Substitutions in a nanobody against a Paenibacillaceae DUF5348 domain-containing protein

The target was a DUF5348 domain-containing protein from Paenibacillaceae.

Target sequence: MRKNAFLTYDPSKDQWGVKLRGRWYRMSCGERFGLKIGRTYVGCRLELDTTWYVELPDNTRFILHPRSAYSVSVEA

Starting nanobody, numbered sequentially along the chain: QVQLQESGGGLVAAGGSLRLSCAASGNVFRLVSVGWYRQAPGKERELVASIFITGSIKYADSVKGRFTISRDNAKNTVYLAMASLKPEDTAVYYCAAADYRNWFARPDNAEDMDYWGQGTQVTVSS

The two are predicted to dock like this:
Amino acid sequence: MRKNAFLTYDPSKDQWGVKLRGRWYRMSCGERFGLKIGRTYVGCRLELDTTWYVELPDNTRFILHPRSAYSVSVEA
Amino acid sequence: QVQLQESGGGLVAAGGSLRLSCAASGNVFRLVSVGWYRQAPGKERELVASIFITGSIKYADSVKGRFTISRDNAKNTVYLAMASLKPEDTAVYYCAAADYRNWFARPDNAEDMDYWGQGTQVTVSS
Repeated sequence: MRKNAFLTYDPSKDQWGVKLRGRWYRMSCGERFGLKIGRTYVGCRLELDTTWYVELPDNTRFILHPRSAYSVSVEA
Repeated sequence: QVQLQESGGGLVAAGGSLRLSCAASGNVFRLVSVGWYRQAPGKERELVASIFITGSIKYADSVKGRFTISRDNAKNTVYLAMASLKPEDTAVYYCAAADYRNWFARPDNAEDMDYWGQGTQVTVSS
């Protein structure tokens, strides 16, 4: 079942994750989810190179900014 | 529910031009990729051109420099302008689109497309 959530950064652990029903779930490198772009959720994959980013299906790299929260859809 | 309707096919002389249209209707907000595919008799369906929601475009090597894909978001329509047409371009041309819920859909892969039009015949005479 897919759930809408906010993807946020935890600087103490250098990790991204989502909060579902009051519980934090770390998002691992290689995990896929939907990233909201405009009115549409676009499939993407979380990765880390020099910085955190998501890779879109067209190979665009979208850099994640640690102070931002991103609307996402995740498989729970 | 998304419906794709192609138009603009026909018979054209070699060296000529033709413009195909793909009008999308229904829940068009679901579409993350729209593309053109073609299938000649006895051949496998192949990508011609695709446009992703980011604006990224891909072309098959065989049509680069001759074909142009474009999008009019106000009309929910994707176009394929075909120039310098060759007899080898003769095929049924299909519009296809990927739904955002298919997180694994590659924008240039026919097997990942969720919606297909019925096709429009393009015939290039020598």

All structures and effects on binding here are a model's best estimates, and none was measured.

In the S56A/Y100L mutant, the predicted interaction with the target was greatly weakened. In the parent sequence, S56 in CDR2 hydrogen-bonded to target D58, and Y100 in CDR3 lay against target T40 and Y41. The substitutions removed a hydroxyl and an aromatic ring, and the model could no longer place the binder reliably. Neither could be blamed individually, and both were discarded.

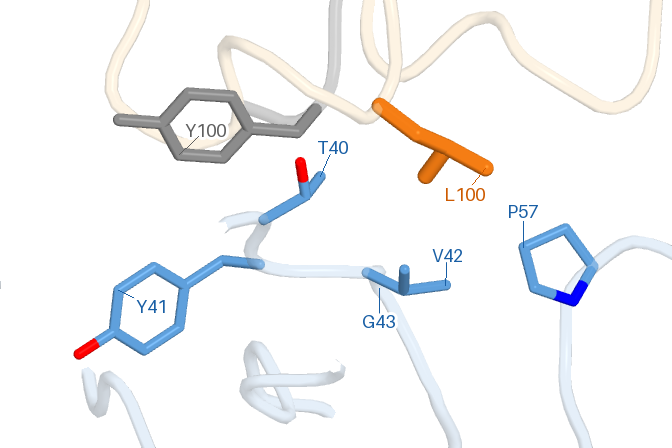
Y100L near target T40, Y41 and V42, with the old side chain gray, the new one orange and target residues blue. Each close-up shows one of several predicted models, with close polar atoms joined by dashes; only those that persist from model to model count as bonds in the text.

With W103R, the binder was predicted to bind far less readily. W103 in CDR3 had the broadest footprint in the interface, covering target R2, R32, F33, G34, G43, S73 and V74. No dependable complex emerged with arginine, which probably could not replace the wide, flat indole and would have brought positive charge near two target arginines. Tryptophan stayed.

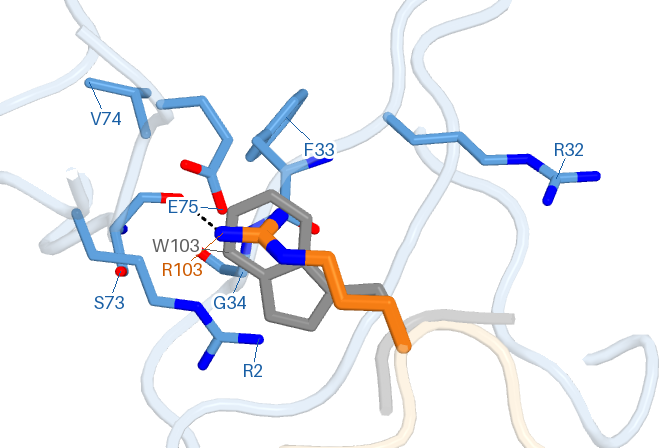
W103R with target R2, R32, F33, G34, S73 and V74.

Modeling suggested that I53Y/F104D greatly loosened binding relative to the parent sequence. The binder's I53 in CDR2 had touched target T40, and its F104 in CDR3 had rested on target R32. Aspartate might seem a natural partner for arginine, yet the mutant had no well-defined placement. Losing the ring, adding bulk at position 53, or both could have been responsible, and neither change was kept.

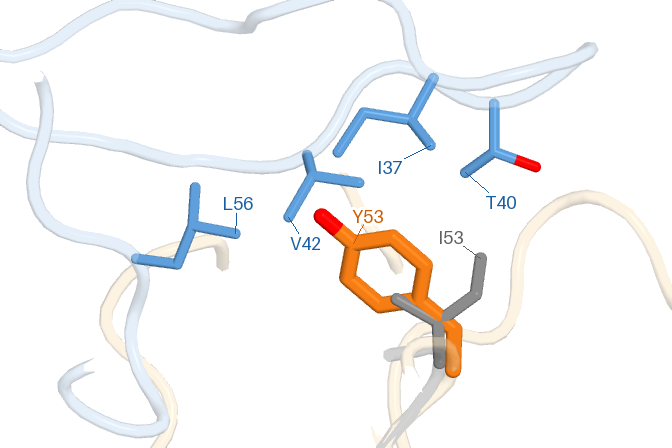
I53Y laid onto the earlier design's pose, near target I37, T40, V42 and L56.

For S56H, predicted binding persisted essentially unchanged. Histidine still lay against target D58 but lacked the hydrogen bond that serine had made. That bond therefore appeared dispensable, at least when another side chain maintained the contact. With nothing gained, the parent sequence kept serine.

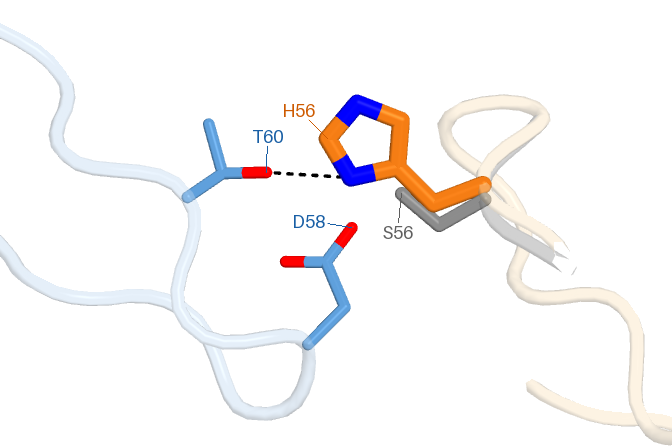
S56H beside target D58 and T60.

In the F52I mutant, the computed interaction was much weaker. F52 in CDR2 had spanned target V42, P57 and D58, and without it the binder's position became uncertain. Isoleucine is also hydrophobic, so the shape of the phenyl ring probably mattered as well as its nonpolar character. The substitution was dropped.

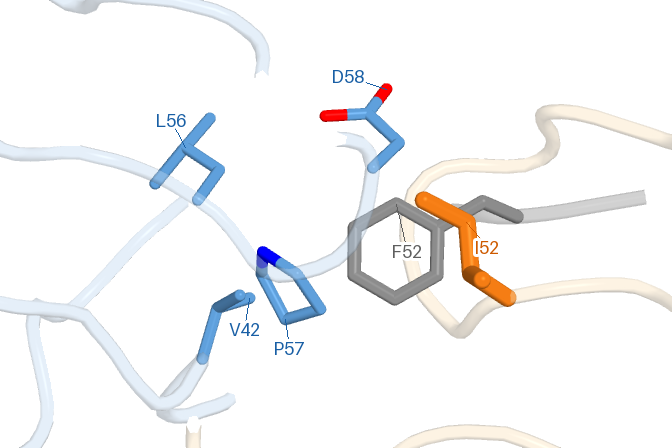
F52I near target V42, L56, P57 and D58.

Carrying T54P/F104G, the binder was expected to engage the target far less readily. T54 in CDR2 had donated a hydrogen bond to target D58, which proline cannot do, and glycine left no side chain to cover target R32. Both substitutions could also have altered loop conformation. The model settled on no clear arrangement, and the pair was rejected with its effects unresolved.

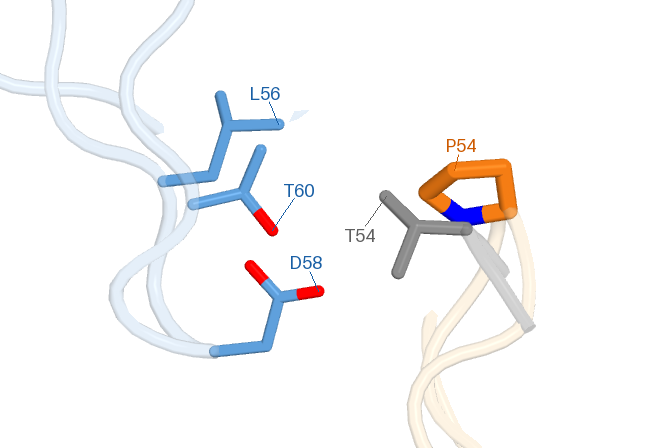
T54P laid onto the earlier design's pose, near target L56, D58 and T60.

The modeled complex suggested that R101F tightened binding. The binder's R101 in CDR3 had held target R2 through a backbone hydrogen bond. Phenylalanine preserved that bond and added side-chain packing against R2. An aromatic ring can lie favorably along an arginine, and removing a positive charge from this neighborhood may also have helped. This mutant became the parent sequence.

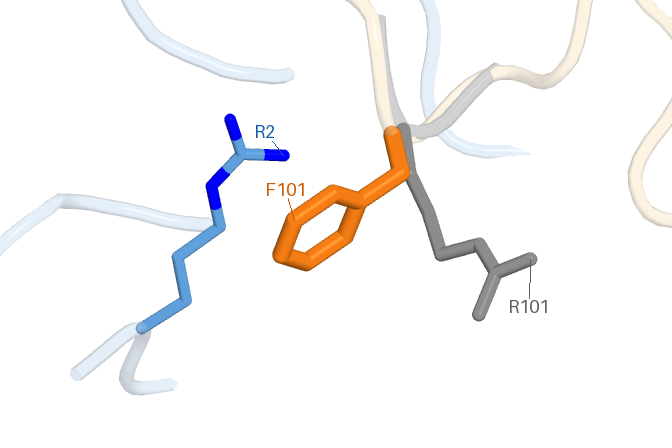
R101F beside target R2.

For F104R, predicted binding deteriorated relative to the new parent sequence. Arginine still lay against target R32, as phenylalanine had, but it put two positive charges close together. Repulsion may have carried a cost in this background, although the retained packing could have partly offset it. Phenylalanine remained.

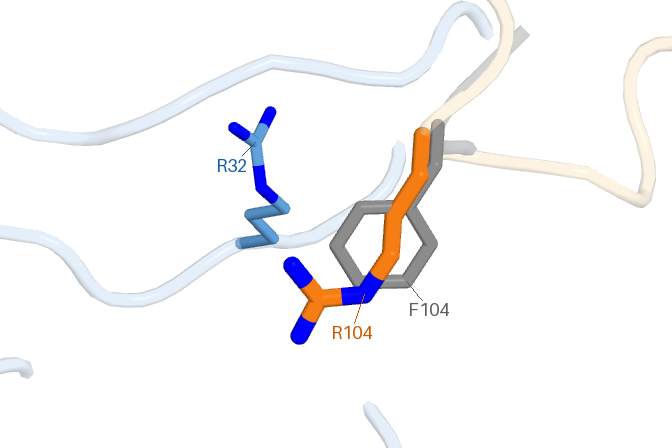
F104R beside target R32.

In the F29H/F104R mutant, the modeled interaction was greatly weakened. The parent's F29 in CDR1 rested on target R39 and made a backbone hydrogen bond to target T40. Histidine kept the bond but lost the R39 contact, while the binder's R104 again crowded the like charge of target R32. The decline exceeded that of F104R alone, suggesting that F29H added a cost in this combination. Neither was adopted.

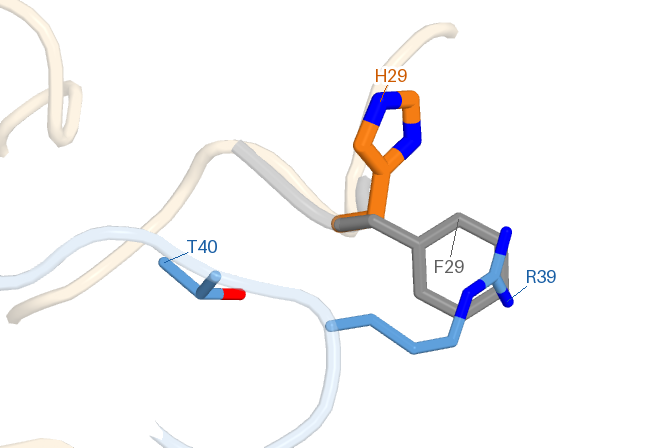
F29H near target R39 and T40.

With F52K, the binder was predicted to bind much less readily. Lysine could in principle pair with target D58, but the model found no reliable way to seat the mutant. A flexible, charged chain was probably a poor substitute for a ring covering target V42 and P57, and F52 was retained.

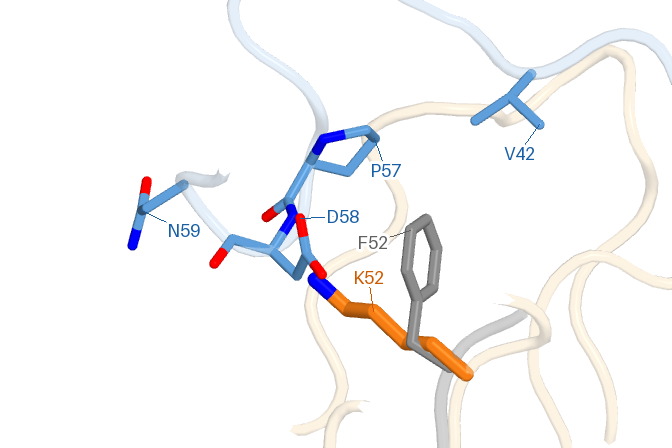
F52K laid onto the earlier design's pose, near target V42, P57, D58 and N59.

Modeling indicated that F29Y/I53T loosened binding considerably. Tyrosine added a hydroxyl to the ring that had rested on target R39, and threonine made the side chain next to target T40 smaller and more polar. Modest as these changes looked, they left the complex without a trustworthy geometry. The contacts did not reveal which mattered, and both were set aside.

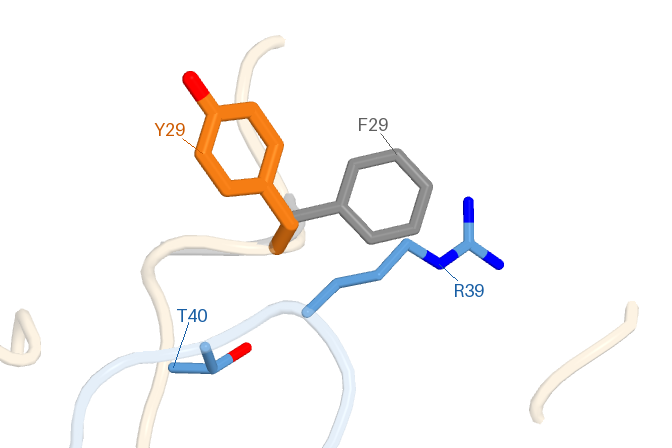
F29Y laid onto the earlier design's pose, near target R39 and T40.

For F29H/Y100A, predicted binding improved over the parent sequence. This time the binder's H29 kept both the packing on target R39 and the backbone bond to target T40. A100 only grazed target R2, T40 and Y41, giving up the tyrosine's packing, while the binder's V32 in CDR1 gained contact with target V42. Removing the bulky ring may have let the loops settle differently, but neither substitution was tested alone. Both entered the parent sequence.

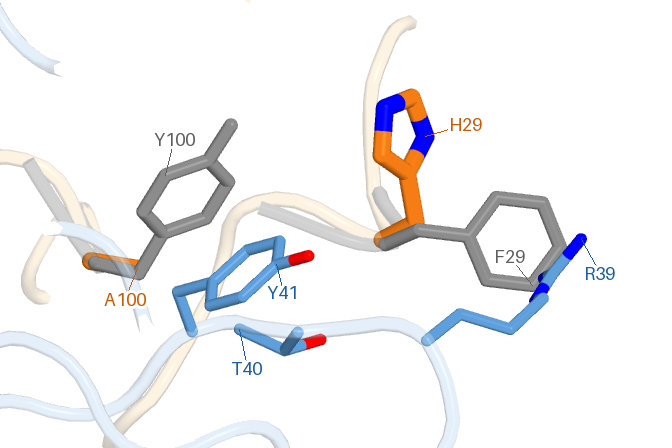
F29H/Y100A with target R39, T40 and Y41.

In the A105V mutant, the predicted interaction was strengthened. A105 in CDR3 had scarcely reached target P57, whereas valine packed against it. The extra methyl groups probably filled space beside the nonpolar proline ring, outweighing the loss of a contact between the binder's P107 and target D58. V105 was carried forward.

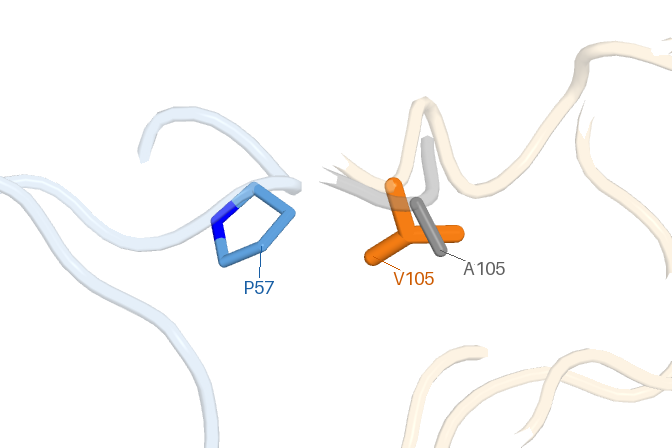
A105V beside target P57.

With F104R introduced into this parent sequence, the binder was expected to bind about as before. Arginine again replaced the ring's packing on target R32 and brought like charges together. These contacts did not explain why the earlier penalty had disappeared, although the intervening substitutions may have made the interface more tolerant. F104 was kept, since arginine offered no advantage.

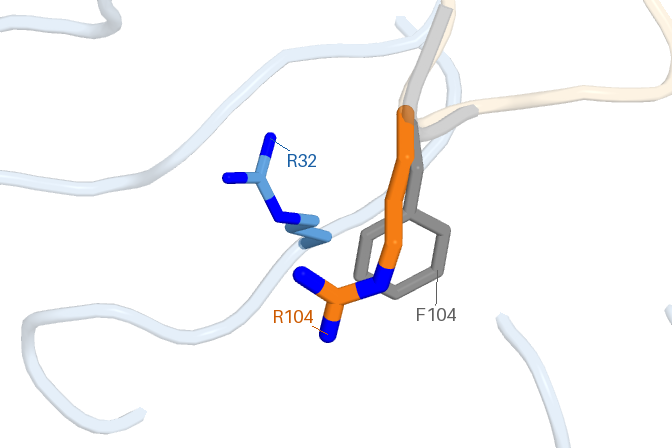
F104R next to target R32.

The modeled complex suggested that V32T/F52W greatly loosened binding. The binder's T32 still touched target V42, now with a more polar side chain. W52 kept contact with target P57 and D58 but lost V42, and the binder's W103 gained a backbone hydrogen bond to target R32. Poorer nonpolar coverage of V42 may have outweighed that new bond, though the substitutions could not be judged separately. Both were rejected.

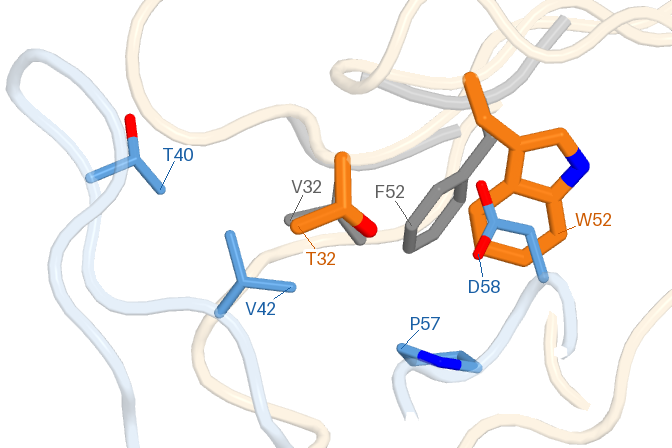
V32T/F52W with target T40, V42, P57 and D58.

For T54S/S56R, computed binding deteriorated sharply. Both original binder residues had hydrogen-bonded to target D58. Serine retained a hydroxyl and arginine offered a possible salt bridge, yet no convincing complex formed in the model. The threonine methyl may have helped position the loop, or arginine may have been too long for the site. The parent sequence stood.

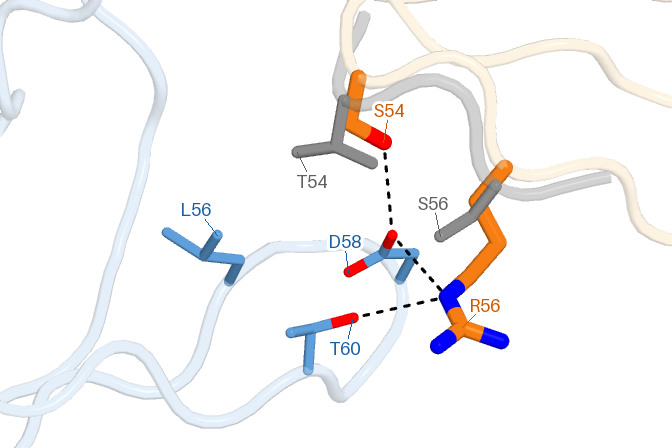
T54S/S56R near target L56, D58 and T60.

In the V32Y/F52V mutant, the predicted interaction was severely weakened. The binder's V32 and F52 had both pressed against target V42, and the substitutions roughly exchanged their small and large side chains. The binder's placement became unreliable, suggesting that similar total bulk could not stand in for the original arrangement. Neither was retained.

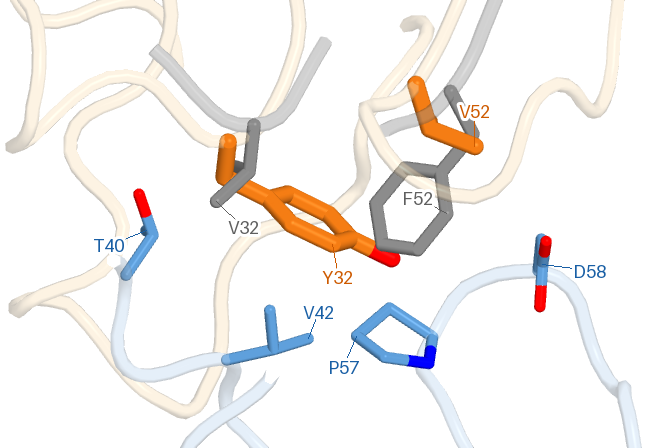
V32Y/F52V with target T40, V42, P57 and D58.

With V32N alone, the binder was predicted to bind far less readily, and its position on the target was left undetermined. Asparagine is close to valine in size, but its amide needs hydrogen-bond partners that the side chain of target V42 cannot supply. This pointed to a preference for a small nonpolar residue, and valine stayed.

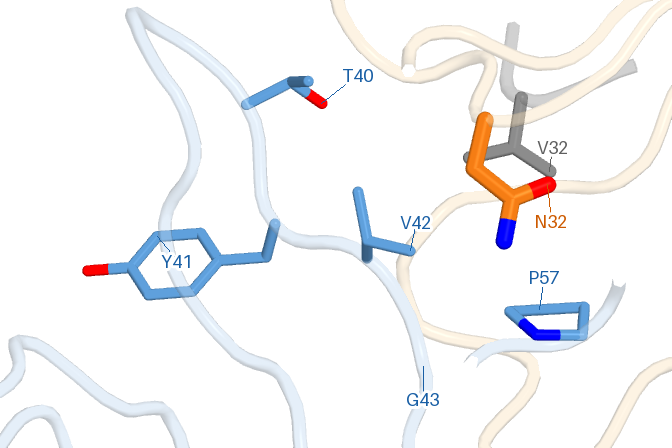
V32N near target T40, Y41, V42, G43 and P57.

Modeling suggested that P107Y loosened binding markedly. Tyrosine at this CDR3 position still touched target P57, as proline had, and the binder's R106 gained a hydrogen bond to target N59. However, the binder's F52 lost contact with target V42, and its V105 with target P57. Replacing the compact, rigid proline probably shifted the loop and disturbed neighboring packing, so the substitution was discarded.

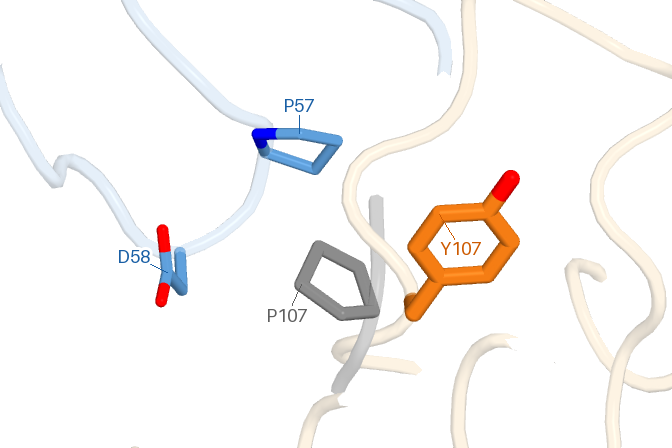
P107Y beside target P57 and D58.

The best design overall was F29H/Y100A/R101F/A105V, which was predicted to bind far better than the starting nanobody.

Final sequence: QVQLQESGGGLVAAGGSLRLSCAASGNVHRLVSVGWYRQAPGKERELVASIFITGSIKYADSVKGRFTISRDNAKNTVYLAMASLKPEDTAVYYCAAADAFNWFVRPDNAEDMDYWGQGTQVTVSS

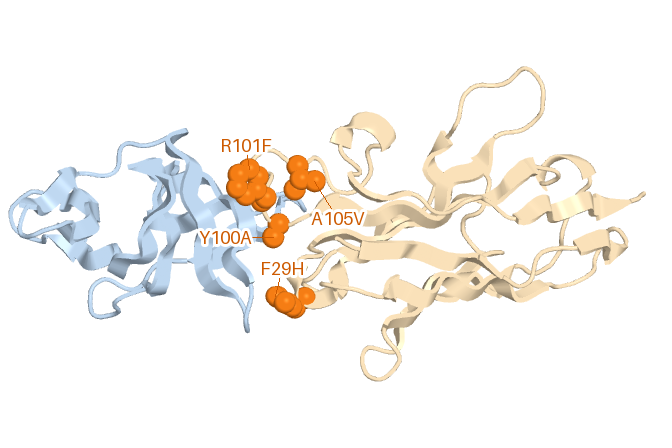
The final complex, with the target pale blue, the binder pale orange and side chains that differ from the start shown as orange spheres.

Taken together, the predictions favored aromatic side chains against the target's arginines. Binder W103 covered the strand surface around target R2, R32 and F33, and binder F101 lay along R2 while keeping its backbone hydrogen bond. At binder position 104, phenylalanine was the safer partner for target R32, with arginine at best neutral.

Around target V42 and P57, the predictions favored closely fitted nonpolar residues: phenylalanine at binder position 52, valine at 32 and 105, and proline at 107, with I53 also touching V42 in the final complex. Target D58 was served by the hydroxyls of binder T54 and S56, although histidine was tolerated at 56. Binder H29 held target R39 and T40, but was favored only in combination with the small A100.

The predictions argued against replacing binder F52 or W103, putting a polar residue at binder position 32, or adding bulk at 107. They also gave no support to adding a charge merely because an opposite one lay nearby, though most such substitutions came paired with others. New hydrogen bonds did not rescue mutants that lost packing on target V42, so the favored approach was to extend snug side-chain contact while preserving that nonpolar center.